Student: Which surface of this Roseburia response regulator does the minibinder cover?

Tutor: A mostly helical patch and its adjoining loops, where aromatic side chains lie among lysines and arginines. The structures and binding effects here all come from a model, and experiments might show something different.

Student: The target sequence is: MCILIYEEDRKRRTMLERTIMQYERKKEFAIKVKSFDDAQEAFLHAQQNHIEAAFISMEDRYGHGFFLAKKLKKKNPHLNLIPMSMEPRFEKELMNMHISGYLAGLCTKGKILEELENLRY

The 91-residue binder starts as: MSELEEAKREYMEEFSKLYKKGQEKNLTTKEEIKEFLKEIKKMLEKLKKKYPDQKISKKFLFSLDFAFDGDDVDKEDLKIFLIAMLEAVAQ

The two are predicted to dock like this:
Amino acid sequence: MCILIYEEDRKRRTMLERTIMQYERKKEFAIKVKSFDDAQEAFLHAQQNHIEAAFISMEDRYGHGFFLAKKLKKKNPHLNLIPMSMEPRFEKELMNMHISGYLAGLCTKGKILEELENLRY
Amino acid sequence: MSELEEAKREYMEEFSKLYKKGQEKNLTTKEEIKEFLKEIKKMLEKLKKKYPDQKISKKFLFSLDFAFDGDDVDKEDLKIFLIAMLEAVAQ
């Protein structure tokens, strides 16, 4: 199972990585995680690799996260897309993408684990 | 006025004009959207050349190419792009 993370904030990016690796230890299958602070690098990775889930921050000033999410979902309509945002952003447009979950507000380990349990393989 | 403050003022002015123009225009066809995207690109290239030490134009030029990289242009994506531009200069 391959998970992509796009998040510019290093602390949140590290928390996501660590929480996923903790979750993997409780599972009988391997989870491969790759994280990015750059949307172009994230997209290039997703062009070369099959991704089952993507945690994508909507916090960047330039809308890069939103456009990354849309491009990934267009390429793989079955992608488990989990947008992340401290404050509501692009809500109406995100609903049109058939998202699998949403990390609203402060990103905690508990919220991340809940979304991981909801992923569809 | 410092060059940084002058740049911020001009970005605010130009981005606000484009946002307002995008709301006022009834952009319903792909051709209309593509023509407006060209206008946005020209403004961003102009500001990039005028303020080469400022990264905001370079970042939005990437976003424009990233969002609109095909023949299939979307009014929703244009809306998101313009909102991001306005938010970037508001604070």

What does K59W/F62D/D72E do, in binder helix 3 and the following loop?

Tutor: Predicted affinity is essentially unchanged, so the parent sequence stays. Trp59 rests on target Tyr62 as the lysine does. Asp62 gives up the phenylalanine's packing on target Gln40 and His64, while the longer Glu72 forms a salt bridge with target Lys74. Gains and losses may cancel.

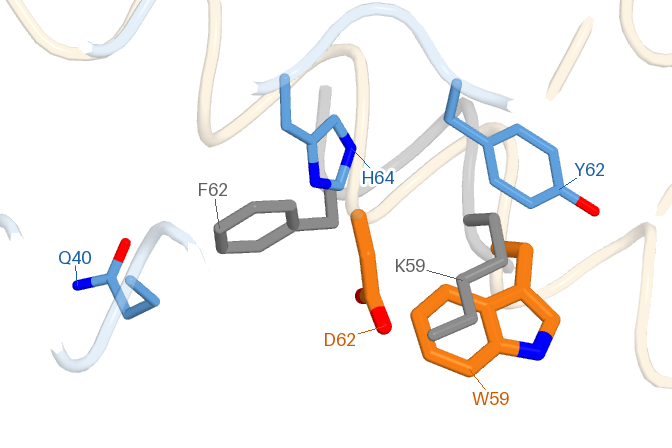
K59W and F62D near target Gln40, Tyr62 and His64, with old side chains gray, new ones orange and target residues blue. In every panel, a dashed line is a polar contact in that particular model; a bond that most other predictions lack is treated as absent in the text.

Student: What about F60H/D69V/E76M?

Tutor: This mutant is strongly disfavored by the calculation, which cannot place it reliably. In the parent sequence, Phe60 lies against target Tyr62, while loop residue Asp69 and helix 4's Glu76 pair with target Lys71 and Lys70. Removing both acids beside these lysines may be costly.

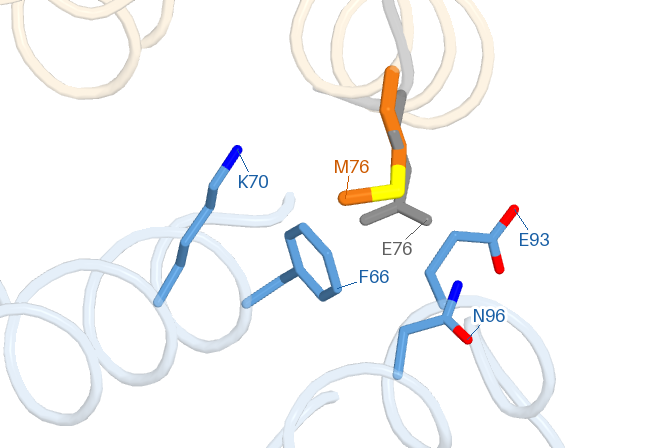
E76M with target Phe66, Lys70, Glu93 and Asn96.

Student: And F66I/A67N/I83Q, across helices 3 and 4?

Tutor: Predicted affinity is much lower. Binder Phe66 nestles among target Ala39, Phe43, Phe67, Leu68 and Lys71, whereas Ile66 retains only the backbone hydrogen bond to Lys71. Asn67 still meets target Phe67, and Gln83 leans on target Phe90. Losing the ring's nonpolar packing is a likely cause, though it is not isolated.

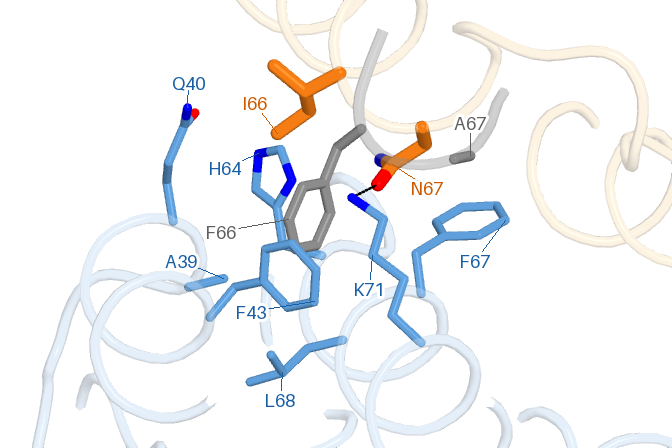
F66I and A67N with target Ala39, Phe43, Phe67, Leu68 and Lys71.

Student: How does F60Y/A67R/I80A fare?

Tutor: It is a far poorer predicted binder, with no dependable bound arrangement. Ile80, in binder helix 4, normally fits against target Phe66, Phe67, Phe90 and Glu93, and alanine would probably leave a gap. Arginine may also crowd target Phe67, and Tyr60 adds a hydroxyl near target Tyr62.

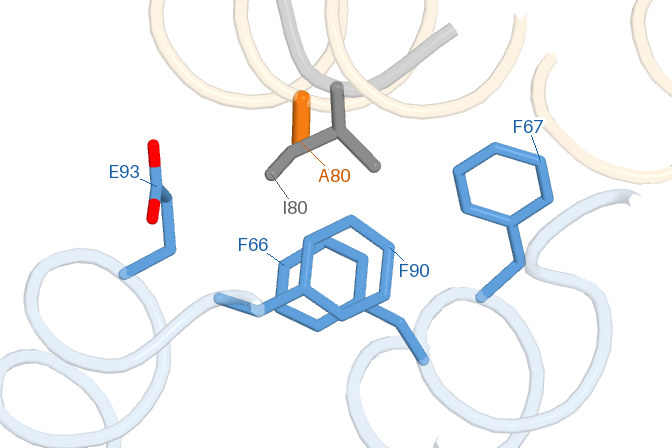
I80A with target Phe66, Phe67, Phe90 and Glu93.

Student: What happens with K59G/K79R?

Tutor: The calculation has no real preference, and the parent sequence remains. Gly59 only grazes target Tyr62, where the lysine packs, and Arg79 in helix 4 preserves the salt bridge to target Glu93. Since tryptophan also appears in a neutral mutant, binder position 59 seems permissive.

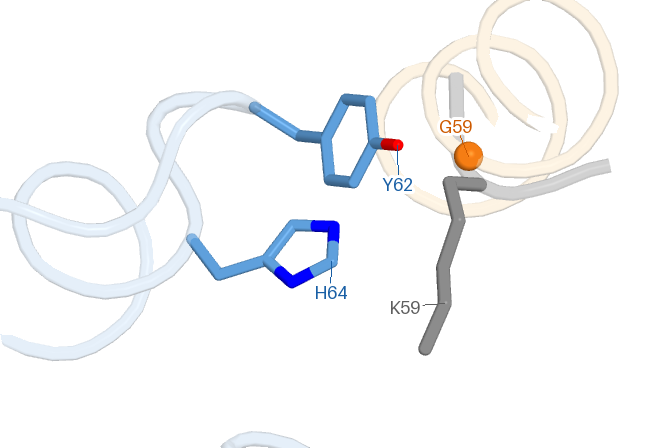
K59G with target Tyr62 and His64.

Student: What about F62V/S63A, neighbors in helix 3?

Tutor: This pair is favored by the calculation and becomes the parent sequence. Val62 gives up the ring's packing on target Gln40 and His64, and Ala63 lacks the serine's hydrogen bond to the backbone of target Tyr62. Binder Ala88 gains packing on target Arg61, while Glu76 loses its bridge to target Lys70. These contacts don't explain the gain, although smaller side chains might let the helix settle more comfortably.

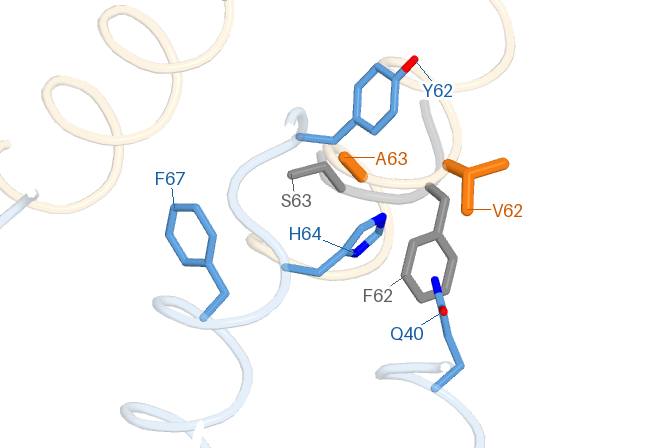
F62V and S63A with target Gln40, Tyr62, His64 and Phe67.

Student: From there, what does A63F/F66L/I83R do?

Tutor: It is expected to reduce affinity sharply. Phe63 spreads over target Tyr62, Gly63, His64 and Phe67, and Arg83 pairs with target Glu93. But Leu66 reaches only target His64 and Lys71, leaving the hydrophobic pocket around Ala39, Phe43 and Leu68. Added contacts elsewhere apparently don't compensate.

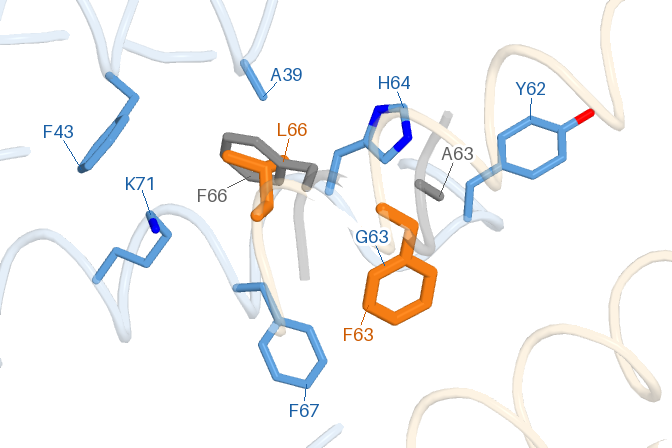
F66L and A63F with target Ala39, Phe43, Tyr62, His64, Phe67 and Lys71.

Student: And E76Q/E87M, both in helix 4?

Tutor: Predicted affinity stays about level, so neither is kept. Gln76 removes a like-charge encounter with target Glu93, but also a hydrogen bond to target Asn96. Met87 replaces the salt bridge to target Arg89 with packing. Neither acid looks essential.

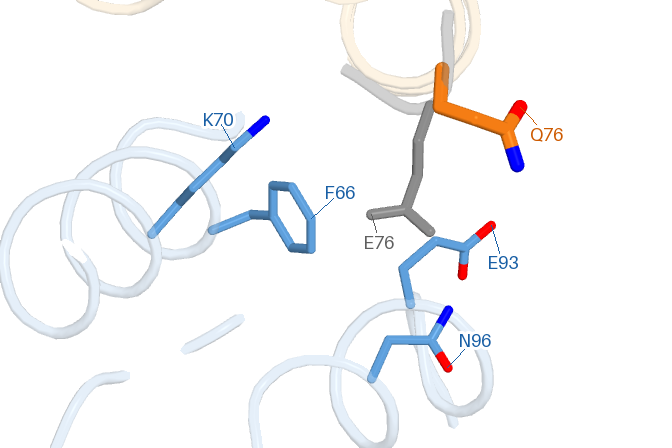
E76Q with target Phe66, Lys70, Glu93 and Asn96.

Student: How about F66L/D74A/E76D?

Tutor: The mutant is a poorer predicted binder. Leu66 again misses the pocket, touching just target His64. Ala74, in the loop, cannot keep the aspartate's salt bridge to target Lys70, and the shorter Asp76 makes no lasting contact. Lost packing and lost charge pairing could both contribute.

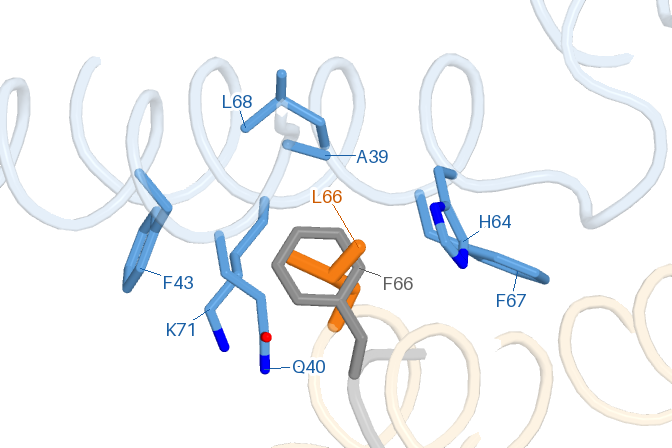
F66L with target Ala39, Phe43, His64, Phe67, Leu68 and Lys71.

Student: What does K59Q/E87Q/Q91S do?

Tutor: It is expected to enhance affinity, and all three mutations enter the parent sequence. Gln59 keeps the packing on target Tyr62, and Gln87 hydrogen-bonds to target Arg89 in place of the salt bridge. At the binder's tail, Ser91 hydrogen-bonds to target Arg61, which the glutamine only brushes. Neutral polar groups plausibly suit these loop arginines, but the credit cannot be divided.

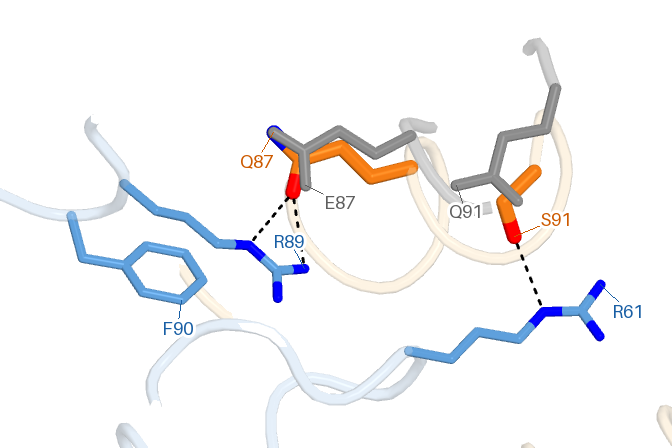
E87Q and Q91S with target Arg61, Arg89 and Phe90.

Student: What follows from Q59V/A63L/M85Y?

Tutor: Predicted affinity falls steeply. Val59 still touches target Tyr62, but Tyr85 in helix 4 loses the methionine's hold on that ring. Leu63 presses on target His64 and Phe67, while binder Phe66 loses touch with that histidine. As with phenylalanine, extra bulk at binder position 63 may disturb its neighbors.

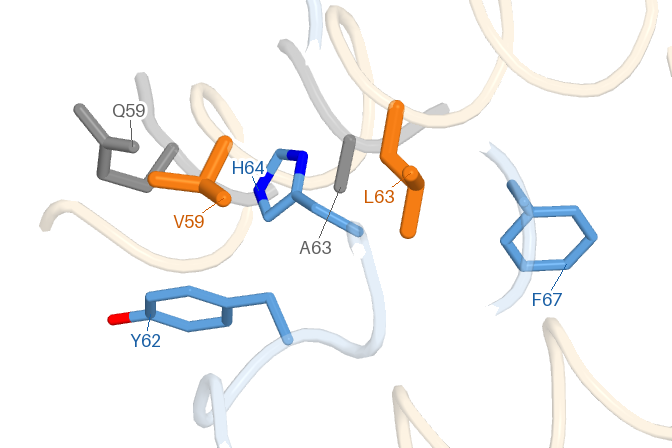
A63L and Q59V with target Tyr62, His64 and Phe67.

Student: And A63K/F66M/A67G, all in helix 3?

Tutor: The calculation strongly disfavors it and finds no trustworthy placement. Methionine replaces the pocket-filling ring, lysine brings length and charge near target His64, and glycine removes the methyl resting on target Phe67, perhaps also loosening the helix. Any of these could matter.

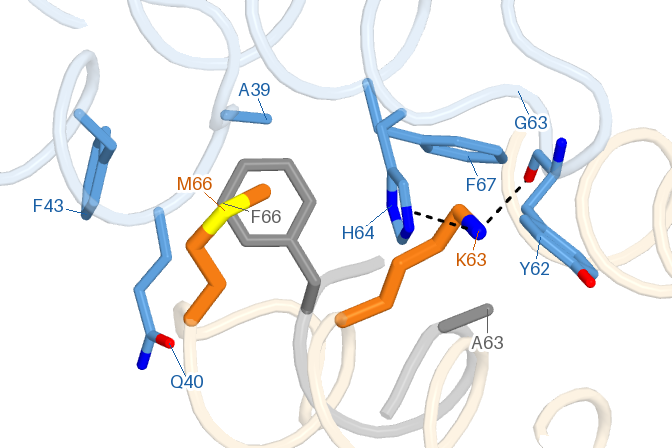
F66M and A63K with target Ala39, Phe43, Tyr62, His64 and Phe67.

Student: What about K8Y/I56Q/D77F, in helices 1, 3 and 4?

Tutor: This is a much poorer predicted binder. Tyr8 swaps a like-charge approach to target Arg61 for a hydrogen bond, and Gln56, like the isoleucine, hardly reaches target Tyr62. Phe77 keeps the packing on target Phe67 and Lys70 and adds target Phe66, but forfeits the aspartate's salt bridge to Lys70. That charge may be worth more than extra packing.

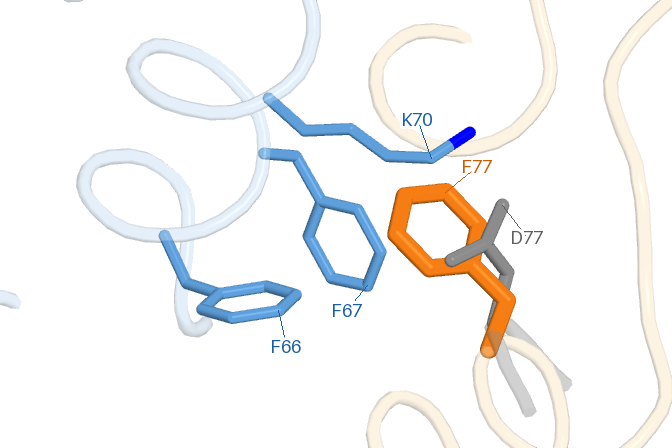
D77F with target Phe66, Phe67 and Lys70.

Student: How does F66E/A88F/S91L come out?

Tutor: Predicted affinity is far lower, and the bound position is uncertain. Glu66 would put a charge into a largely nonpolar pocket. Phe88 adds bulk where alanine sits against target Arg61 and Tyr62, and Leu91 lacks the hydroxyl that bonds to that arginine.

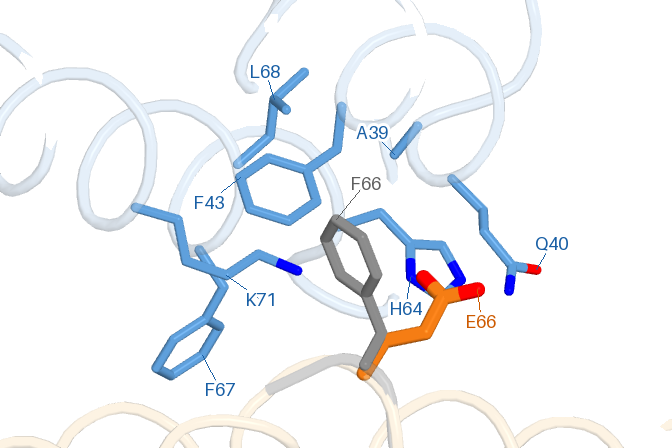
F66E with target Ala39, Phe43, Phe67, Leu68 and Lys71.

Student: And F60S/F66Y/A88K?

Tutor: These mutations are expected to reduce affinity greatly. Tyr66 keeps most of the pocket contacts and hydrogen-bonds to the backbone of target Ala39, though it loses Phe43. Ser60 scarcely reaches target Tyr62, where the phenylalanine packs. Lys88 drops the backbone hydrogen bond to target Arg61 and puts a positive charge beside it. The tyrosine therefore need not be responsible.

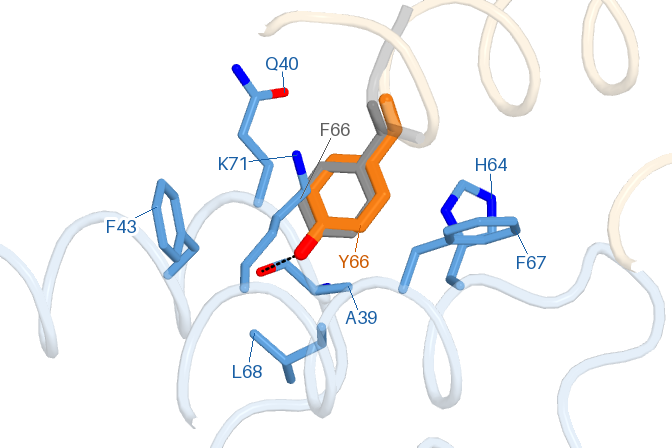
F66Y with target Ala39, Gln40, Phe43, Phe67, Leu68 and Lys71.

Student: What does F66A/A84N/Q87M give?

Tutor: A far poorer predicted binder, without a reliable docking position. Alanine would leave the pocket around target Phe43 mostly empty. Asn84 enlarges a helix 4 residue lying close to target Tyr62 and Phe90. Met87 cannot keep the hydrogen bond to target Arg89, but it appears in an earlier neutral mutant, making it a less likely cause.

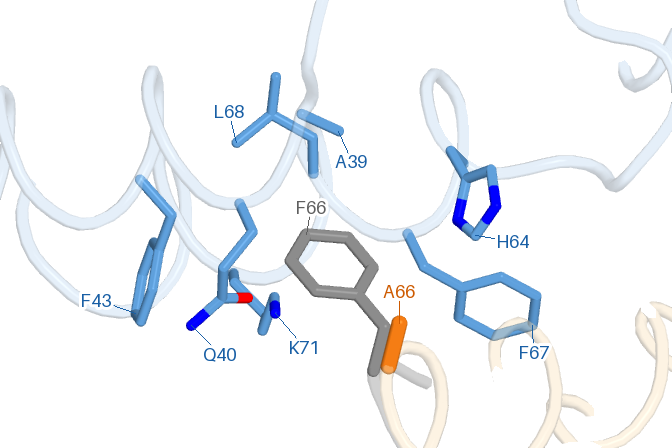
F66A with target Ala39, Phe43, Phe67, Leu68 and Lys71.

Student: How about Q59P/D77Q/A88Y?

Tutor: It is heavily disfavored by the calculation. Pro59 still meets target Tyr62 but may strain helix 3. Gln77 touches target Lys70 without a salt bridge and loses target Phe67, although binder Glu76 now pairs with the lysine. Tyr88 packs on target Arg61 and Tyr62 without the alanine's backbone hydrogen bond, again hinting at limited room.

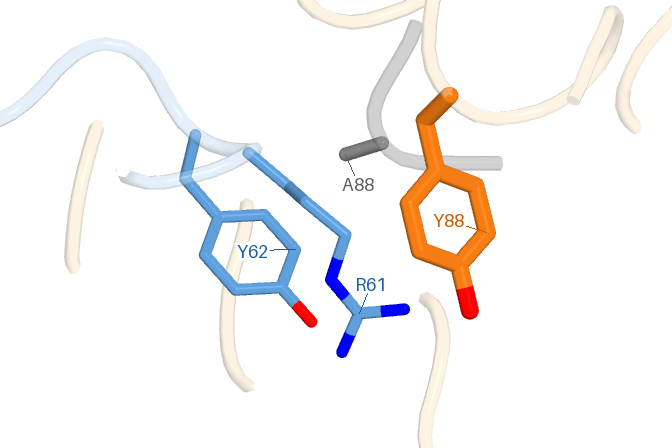
A88Y with target Arg61 and Tyr62.

Student: And I56Q/I80Y?

Tutor: Predicted affinity is lower. Gln56 remains peripheral. Tyr80 keeps target Phe66 and Glu93 but loses Phe67 and Phe90, suggesting that a flat ring fits this aromatic cluster less well than branched isoleucine.

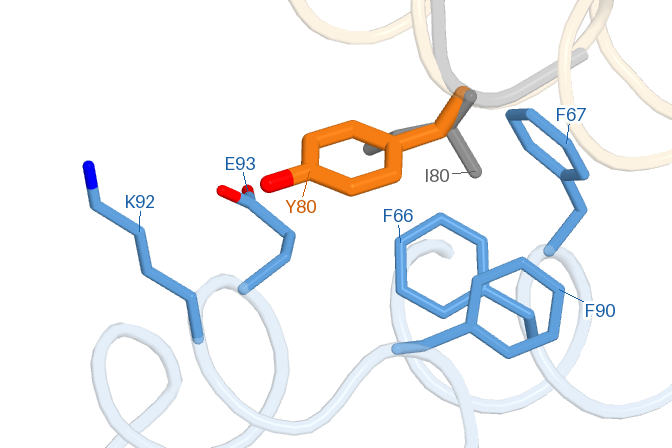
I80Y with target Phe66, Phe67, Phe90, Lys92 and Glu93.

Student: Which design comes out best overall?

Tutor: The one carrying K59Q/F62V/S63A/E87Q/Q91S. It is a far better predicted binder than the start, with a confidently modelled interface.

Its sequence is: MSELEEAKREYMEEFSKLYKKGQEKNLTTKEEIKEFLKEIKKMLEKLKKKYPDQKISKQFLVALDFAFDGDDVDKEDLKIFLIAMLQAVAS

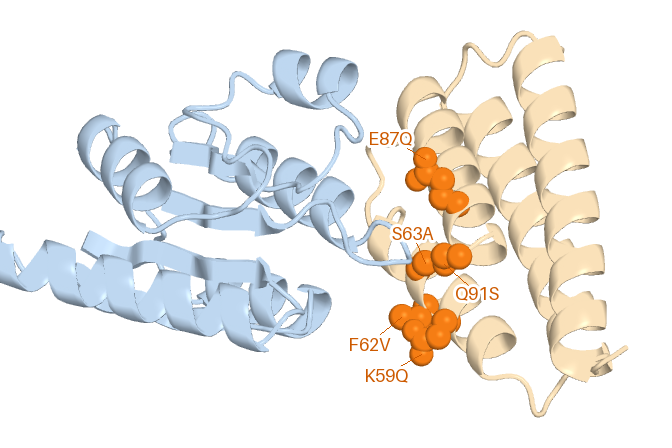
The final complex, with the target pale blue, the binder pale orange and side chains that differ from the start as orange spheres.

Student: So what does this target want from a binder?

Tutor: The predictions favor two hydrophobic anchors: binder Phe66 in the pocket lined by target Ala39, Phe43, Phe67 and Leu68, and binder Ile80 against target Phe66, Phe67 and Phe90. Binder Phe60 and Met85 add packing on target Tyr62. Around these, the calculation prefers aspartates at binder positions 69, 74 and 77 facing target Lys71 and Lys70, neutral polar residues at 87 and 91 facing target Arg89 and Arg61, and small side chains at 62, 63, 67, 84 and 88.

The predictions argue against replacing either anchor, stripping those aspartates or adding bulk at binder positions 63 and 88. Because every mutant combines mutations, these preferences are inferences from recurring patterns and modelled contacts.